Substitutions in an antibody Fv against a BsuBI/PstI restriction endonuclease domain

The target is a bacterial BsuBI/PstI restriction endonuclease domain-containing protein: MPDIVIYDSYKEWLFLIEVVTSHGPVSPKRVIELEDFTKECKAGKVYVTAFPDKTEFKKHVADIAWETEVWIAENPDHMIHFNGDRFIGPRN

The starting Fv, numbered sequentially along each chain, is: VH: QVQLRESGPGLVKPSQTLSLTCTVSGDSISSNNYPWNWIRQRPGRGLEWIGYITPFGFTLYNPSLRSRIAISLETAKNQLSLRLSSVSAADTAIYYCARYGSRRGKGGATNPFLFWGQGTLVTVSS VL: DIQMTQSPSSLSASVGDRVTITCRASHNIYSFLNWYQQKPGKAPKLLIYAADNLESGVPSRFSGSGSRTDFTLTISSLQPEDFAAYYCQQGFTNRATFGQGTRLEIK

This is the structural model for those sequences.
Amino acid sequence: MPDIVIYDSYKEWLFLIEVVTSHGPVSPKRVIELEDFTKECKAGKVYVTAFPDKTEFKKHVADIAWETEVWIAENPDHMIHFNGDRFIGPRN
Amino acid sequence: QVQLRESGPGLVKPSQTLSLTCTVSGDSISSNNYPWNWIRQRPGRGLEWIGYITPFGFTLYNPSLRSRIAISLETAKNQLSLRLSSVSAADTAIYYCARYGSRRGKGGATNPFLFWGQGTLVTVSS
Amino acid sequence: DIQMTQSPSSLSASVGDRVTITCRASHNIYSFLNWYQQKPGKAPKLLIYAADNLESGVPSRFSGSGSRTDFTLTISSLQPEDFAAYYCQQGFTNRATFGQGTRLEIK
Repeated sequence: MPDIVIYDSYKEWLFLIEVVTSHGPVSPKRVIELEDFTKECKAGKVYVTAFPDKTEFKKHVADIAWETEVWIAENPDHMIHFNGDRFIGPRN
Repeated sequence: QVQLRESGPGLVKPSQTLSLTCTVSGDSISSNNYPWNWIRQRPGRGLEWIGYITPFGFTLYNPSLRSRIAISLETAKNQLSLRLSSVSAADTAIYYCARYGSRRGKGGATNPFLFWGQGTLVTVSS
Repeated sequence: DIQMTQSPSSLSASVGDRVTITCRASHNIYSFLNWYQQKPGKAPKLLIYAADNLESGVPSRFSGSGSRTDFTLTISSLQPEDFAAYYCQQGFTNRATFGQGTRLEIK
């Protein structure tokens, strides 16, 4: 189960958010699990790892899945599309 | 369309610092979120990933080399650099800069290395 | 770190032969494996991504298979231009690792 699930009904996007202080980041293994968890959902999916600060982020950089989102509470106005193209929409 | 080209001295003396520059053309080094990588190939050995730097300035290094590596960006020149300190003959290699491309399989993105420079040979010798 | 063990280290074959190269991961990497071809004096070129997906522009005689820890690259009917070095690479973690390579030579 993801830590936080938010549905934007206007965009029909489902945000699945892992808070690192209680769980590990959205890793490649976790993406596989989340895809299975959401396989019956037709909404676009956005997978997010939330960190309290840059220090915690640096501890997990090696394990974050490609082309997922990173949010750092220290810089709340910015969400980072991790290690790929710019964010262009949710996953199918 | 993105192109990479390595440059730097071909010969470095033992105990000195190896310094290389990768010049990127055809796109801005910061136009997307792909990290920029250094990879080397030592004689008789395979490919070895050295590390990367993201456009945001975060680095990730190969643990076996971490204490000797510094990778940085020079965004004004559209370049990245590699510094490898305290070199020995074991650091003789062809050095490549490289960037990932986006590819997805079942279970998520695998991001292979799609864009490579031509490589530059660095010899560490007295 | 995830170690990639590739076999054989070298292989001699004739034009028209079927060639198989294997790659084993020390940990489960699901299907996060890429295959590259490298000709002398050139940078590596992607052949197969995510274990079994053929990269655009790569001849259909190349194919990939496998999952978890054991992966295979197959060339169904070897051509003169296929004599090269081949490398596997895990794309599971952000610290990429490569197999040690397989040199494919003309018999």

Each effect described here rests on how a structure prediction rates the interface, so structures and outcomes alike are computed, not measured.

1. What do heavy-chain Arg104Asp and Ala109Trp, both in CDR-H3, do to the starting design? Predicted affinity decreases sharply. In the parent, Arg104 forms a salt bridge with target Glu67, and Ala109 rests against target Trp66 and Glu67. The variant cannot be placed reliably on the target. Aspartate may repel Glu67, or tryptophan may overfill the alanine's space, but this round cannot separate the two.

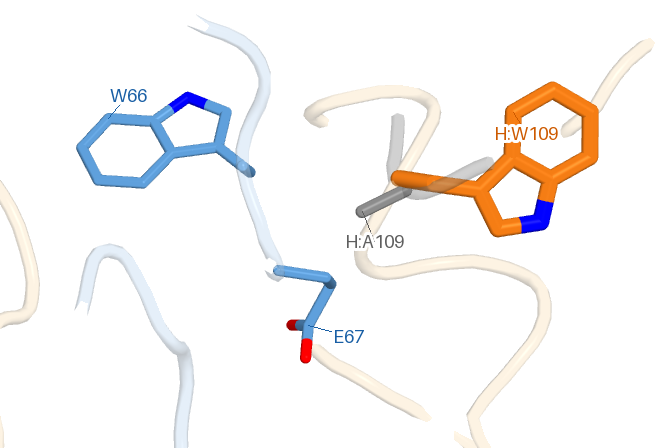
Heavy-chain Ala109Trp beside target Trp66 and Glu67, with the old side chain gray, the new one orange and target residues blue. The close-ups each come from a single predicted structure, whose polar contacts are dashed; the description keeps to bonds found in a majority of the models.

2. How does heavy-chain Asn33Ile in CDR-H1 fare alongside Tyr100Lys in CDR-H3? The variant is a far poorer predicted binder, with no dependable modelled complex. The parent's Asn33 hydrogen-bonds to the backbone of target His81, and Tyr100 lies against target Trp66. An isoleucine side chain cannot make that bond, and lysine replaces an aromatic surface with a flexible, charged chain. Either could be responsible.

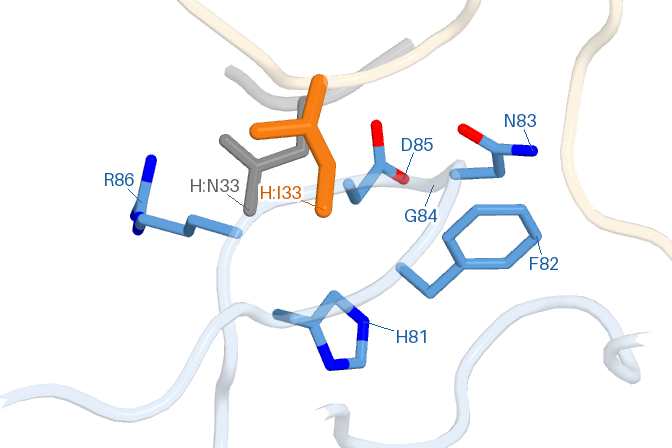
Heavy-chain Asn33Ile beside the target stretch from His81 to Arg86.

3. What follows from heavy-chain Tyr34Leu in CDR-H1 and Tyr52Ile in CDR-H2? The pair is expected to reduce affinity greatly. Tyr34 covers target Gly84 and Asp85 and shares a backbone hydrogen bond with Gly84, while Tyr52 hydrogen-bonds to target Asn83. The variant's position is uncertain, but both replacements lack the ring and hydroxyl that seem to suit this polar loop.

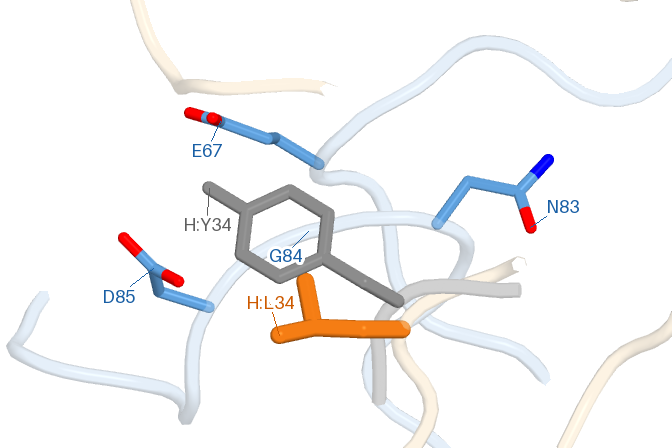
Heavy-chain Tyr34Leu with target Glu67, Asn83, Gly84 and Asp85.

4. What happens with heavy-chain Arg104Phe alone? Predicted affinity increases, and this variant becomes the parent. Arginine pairs with target Glu67 but also sits near the positive charge of target Arg91. Phenylalanine gives up the salt bridge and lies against Glu67 instead. Heavy-chain Asn111 gains a hydrogen bond to Glu67, and heavy-chain Asn32 and Asn33 pick up contacts with target Asp85, although heavy-chain Pro35 loses its contact with target Trp66. A salt bridge can apparently be worth surrendering when it brings like charges together.

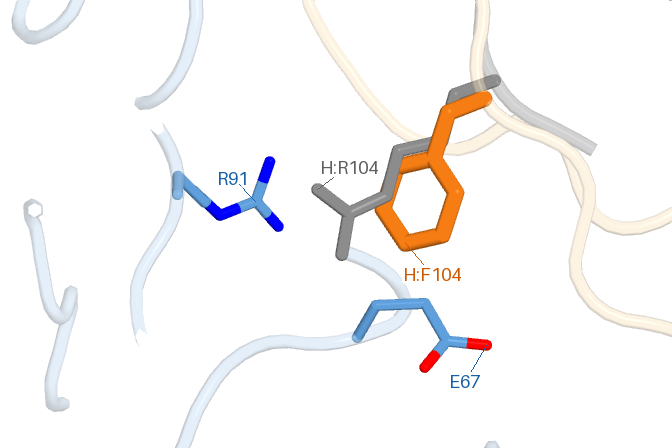
Heavy-chain Arg104Phe with target Glu67 and Arg91.

5. How does the new parent respond to heavy-chain Pro35Leu and Gly107Leu? Predicted affinity falls steeply, and the complex is no longer modelled with confidence. Pro35 in CDR-H1 contacts target Asn83, whereas Gly107 in CDR-H3 only grazes target Val31 and Ile32. Proline and glycine both have unusual backbone preferences, so leucine at either site might reshape a loop as well as add bulk.

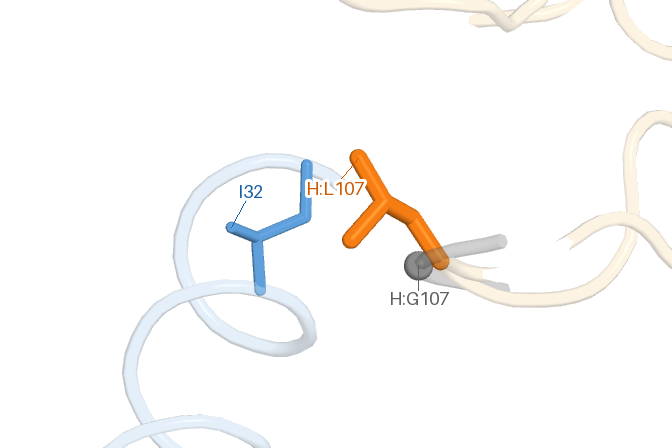
Heavy-chain Gly107Leu near target Ile32, with the variant overlaid on the parent's pose.

6. What is the effect of light-chain Thr93Ser in CDR-L3? Predicted affinity is essentially unchanged, and the parent is kept. Threonine only brushes target Ala62 and Trp66, and serine keeps a faint contact with Ala62. The missing methyl group appears to contribute little.

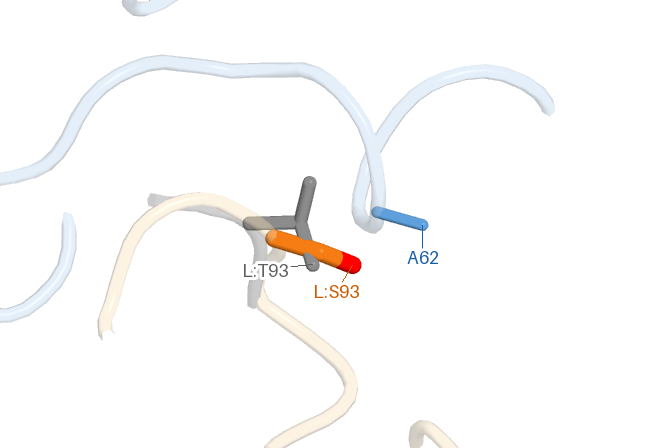
Light-chain Thr93Ser beside target Ala62.

7. What about light-chain Tyr30Asp in CDR-L1? This is a poorer predicted binder. Tyrosine lies across Lys29 and Ile32 on a target helix. Aspartate reaches only Ile32, and light-chain Phe32 loses its own contact with that residue. An acid near a lysine might look attractive, but no salt bridge appears, which suggests that this helix prefers broad nonpolar contact.

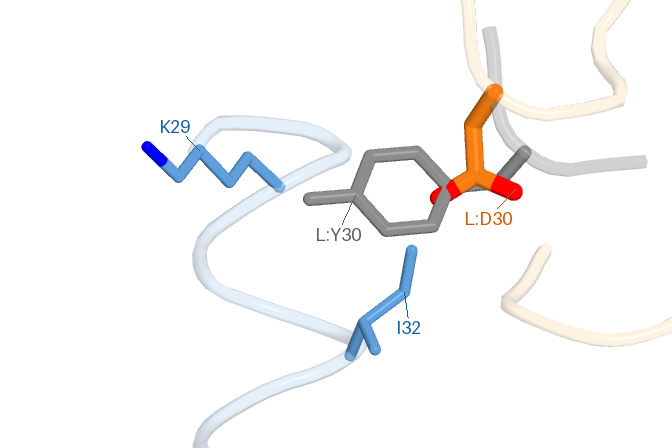
Light-chain Tyr30Asp with target Lys29 and Ile32.

8. How does heavy-chain Ser102Asn in CDR-H3 compare with the parent? It is expected to reduce affinity. Serine hydrogen-bonds to target Glu67, while asparagine makes only marginal contact with it. Both side chains can donate a hydrogen bond, so the difference probably lies in length and geometry.

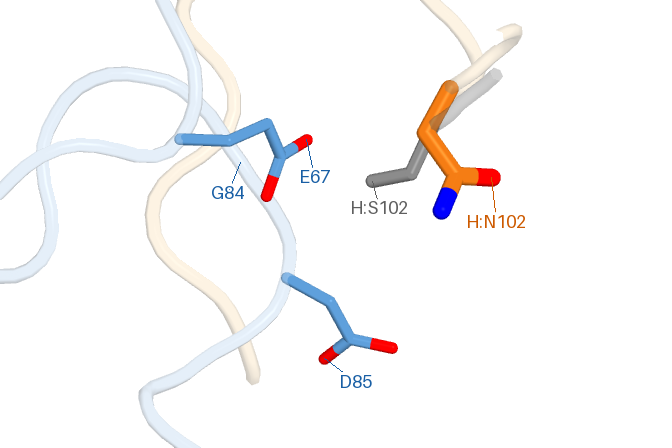
Heavy-chain Ser102Asn with target Glu67, Gly84 and Asp85.

9. What does heavy-chain Asn111Arg, further along CDR-H3, bring? It brings a large decrease in predicted affinity. Asn111 sits against target Trp66 and hydrogen-bonds to target Glu67 and the backbone of target Asn83. Arginine could in principle pair with Glu67, but the variant yields no trustworthy arrangement. The side chain is probably too long for this site.

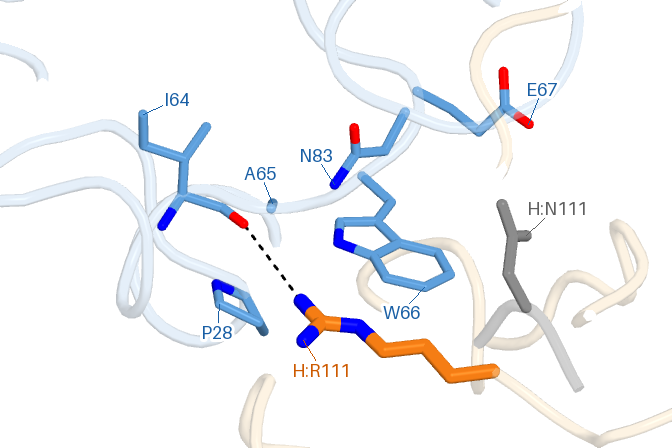
Heavy-chain Asn111Arg among target residues including Trp66, Glu67 and Asn83.

10. What results from combining heavy-chain Asn33Ser with light-chain Tyr30Met? The variant is a much poorer predicted binder. Serine keeps the hydrogen bonds to the backbones of target His81, Gly84 and Asp85, but no longer packs against His81. Methionine retains target Ile32 and loses target Lys29, and light-chain Phe32 again slips off Ile32. A new contact between heavy-chain Leu60 and target Val61 does not compensate. Thinner packing is a plausible cause, though these modest changes do not fully explain so large a drop.

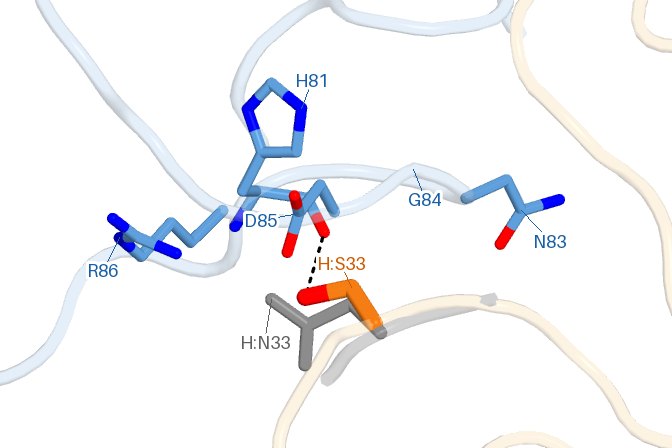
Heavy-chain Asn33Ser with target His81 and Asn83 through Arg86.

11. How do heavy-chain Phe104Trp and light-chain Phe92Tyr perform together? They are expected to enhance affinity, and both are carried forward into the new parent. Tryptophan keeps the contact with target Glu67 and extends to target Arg91, a type of side chain that often lies favorably against an indole ring. In CDR-L3, tyrosine preserves the packing against target Pro28 and adds a hydrogen bond to the backbone of target Lys29. Either substitution, or both, could account for the gain.

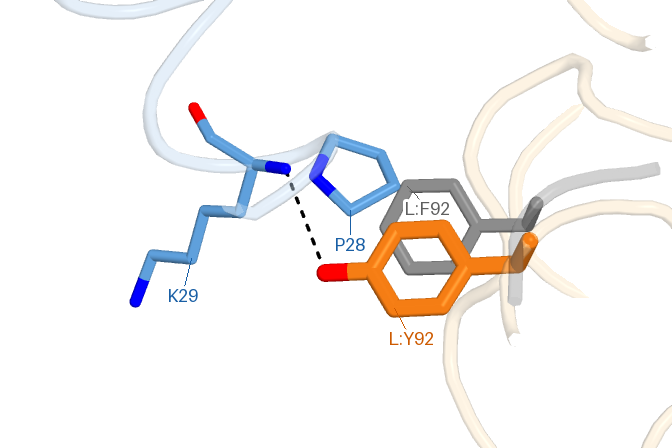
Light-chain Phe92Tyr with target Pro28 and Lys29.

12. What does heavy-chain Leu60Pro in CDR-H2 do? Predicted affinity decreases greatly. Leucine covers target Val61 and Ala62, whereas proline scarcely reaches Val61. Farther away, heavy-chain Asn33 loses a hydrogen bond to target Asp85, and heavy-chain Asn111 loses those to target Glu67 and Asn83. Besides removing hydrophobic contact, proline may distort the backbone enough to shift the wider interface.

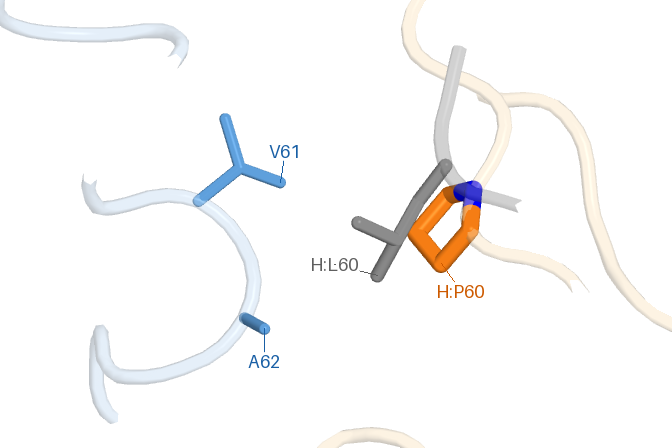
Heavy-chain Leu60Pro with target Val61 and Ala62.

13. Where do heavy-chain Ala109Val and Asn111Gln leave the design? It is a far poorer predicted binder. Valine contacts target Trp66 and Glu67, as alanine does. Glutamine stays against Trp66 and hydrogen-bonds to it, but loses the bonds to target Glu67 and Asn83. Nearby, light-chain Gly91 loses its hydrogen bond to Trp66, and light-chain Asn94 trades packing against that ring for a hydrogen bond. Together with round 9, this suggests that length matters at position 111, although valine may contribute too.

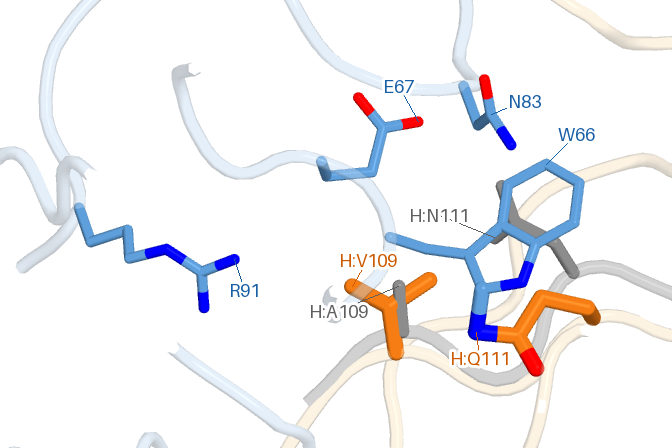
Heavy-chain Asn111Gln and Ala109Val with target Trp66, Glu67, Asn83 and Arg91.

14. What comes of heavy-chain Phe58Tyr in CDR-H2 with light-chain Tyr92Val? Predicted affinity decreases. Tyr58 still meets target Phe57 and Lys58 but loses target Lys54. Val92 keeps target Pro28 but lacks the hydrogen bond to the target's Lys29 backbone. Light-chain Arg95 also leaves target Ala62, while heavy-chain Asn33 gains packing against target His81. The cost cannot be assigned to either substitution alone.

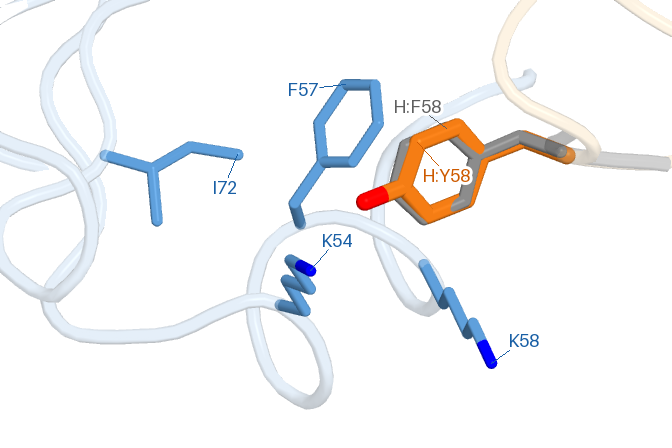
Heavy-chain Phe58Tyr with target Lys54, Phe57, Lys58 and Ile72.

15. How does heavy-chain Phe58Val fare with heavy-chain Gly107Phe? Predicted affinity stays about level, and the parent is retained. Valine keeps target Phe57 and Lys58 and exchanges target Lys54 for Val61, which heavy-chain Tyr52 now also meets. Phe107 rests against target Ile32, which glycine only skims. Both substitutions may be neutral, or a gain at one site may offset a loss at the other.

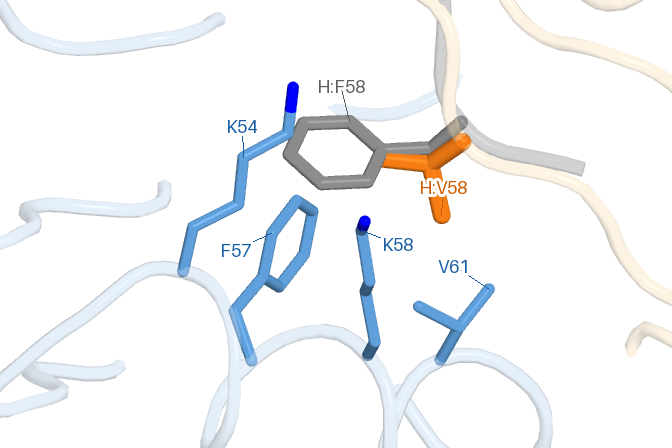
Heavy-chain Phe58Val with target Lys54, Phe57, Lys58 and Val61.

The best design comes from round 11 and differs from the start by heavy-chain Arg104Trp and light-chain Phe92Tyr. It is a far better predicted binder than the starting Fv, and its interface is modelled with confidence.

Its sequence is: VH: QVQLRESGPGLVKPSQTLSLTCTVSGDSISSNNYPWNWIRQRPGRGLEWIGYITPFGFTLYNPSLRSRIAISLETAKNQLSLRLSSVSAADTAIYYCARYGSRWGKGGATNPFLFWGQGTLVTVSS VL: DIQMTQSPSSLSASVGDRVTITCRASHNIYSFLNWYQQKPGKAPKLLIYAADNLESGVPSRFSGSGSRTDFTLTISSLQPEDFAAYYCQQGYTNRATFGQGTRLEIK

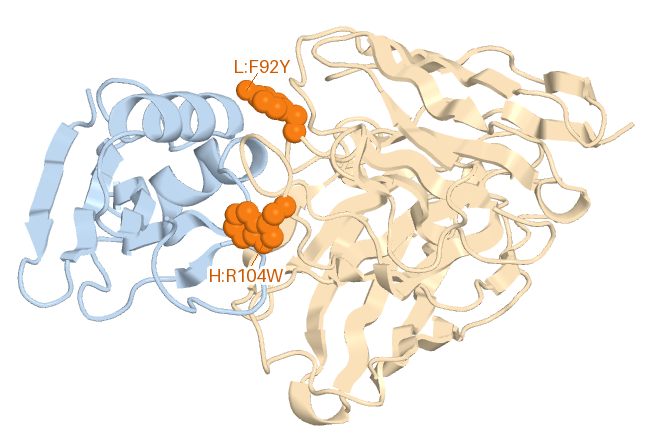
The whole final complex, with the target pale blue, the binder pale orange and the side chains that differ from the start as orange spheres.

The predictions favor a close fit around target Trp66, Glu67 and the Asn83 to Asp85 loop. On the heavy chain, this means short hydrogen-bonding side chains at Ser102 and Asn111, and an uncharged aromatic at position 104, near the opposite charges of target Glu67 and Arg91. Heavy-chain Asn33, Tyr34, Pro35, Tyr52, Tyr100 and Ala109 also line this region and seem worth keeping, though each is changed only as part of a pair. Light-chain Asn94, never varied, hydrogen-bonds to target Asn83 and the backbones of target Val61, Ala62 and Ile64.

On the target's helices, the predictions favor nonpolar packing: heavy-chain Leu60 against Val61 and Ala62, light-chain Tyr30 across Lys29 and Ile32, and light-chain Tyr92 against Pro28, with a hydrogen bond to the Lys29 backbone. Light-chain position 93 accepts serine, and heavy-chain positions 58 and 107 accept valine and phenylalanine together. The predictions argue against longer side chains at heavy-chain 102 and 111, a charge at heavy-chain 104, proline at heavy-chain 60 and loss of the ring at light-chain 30.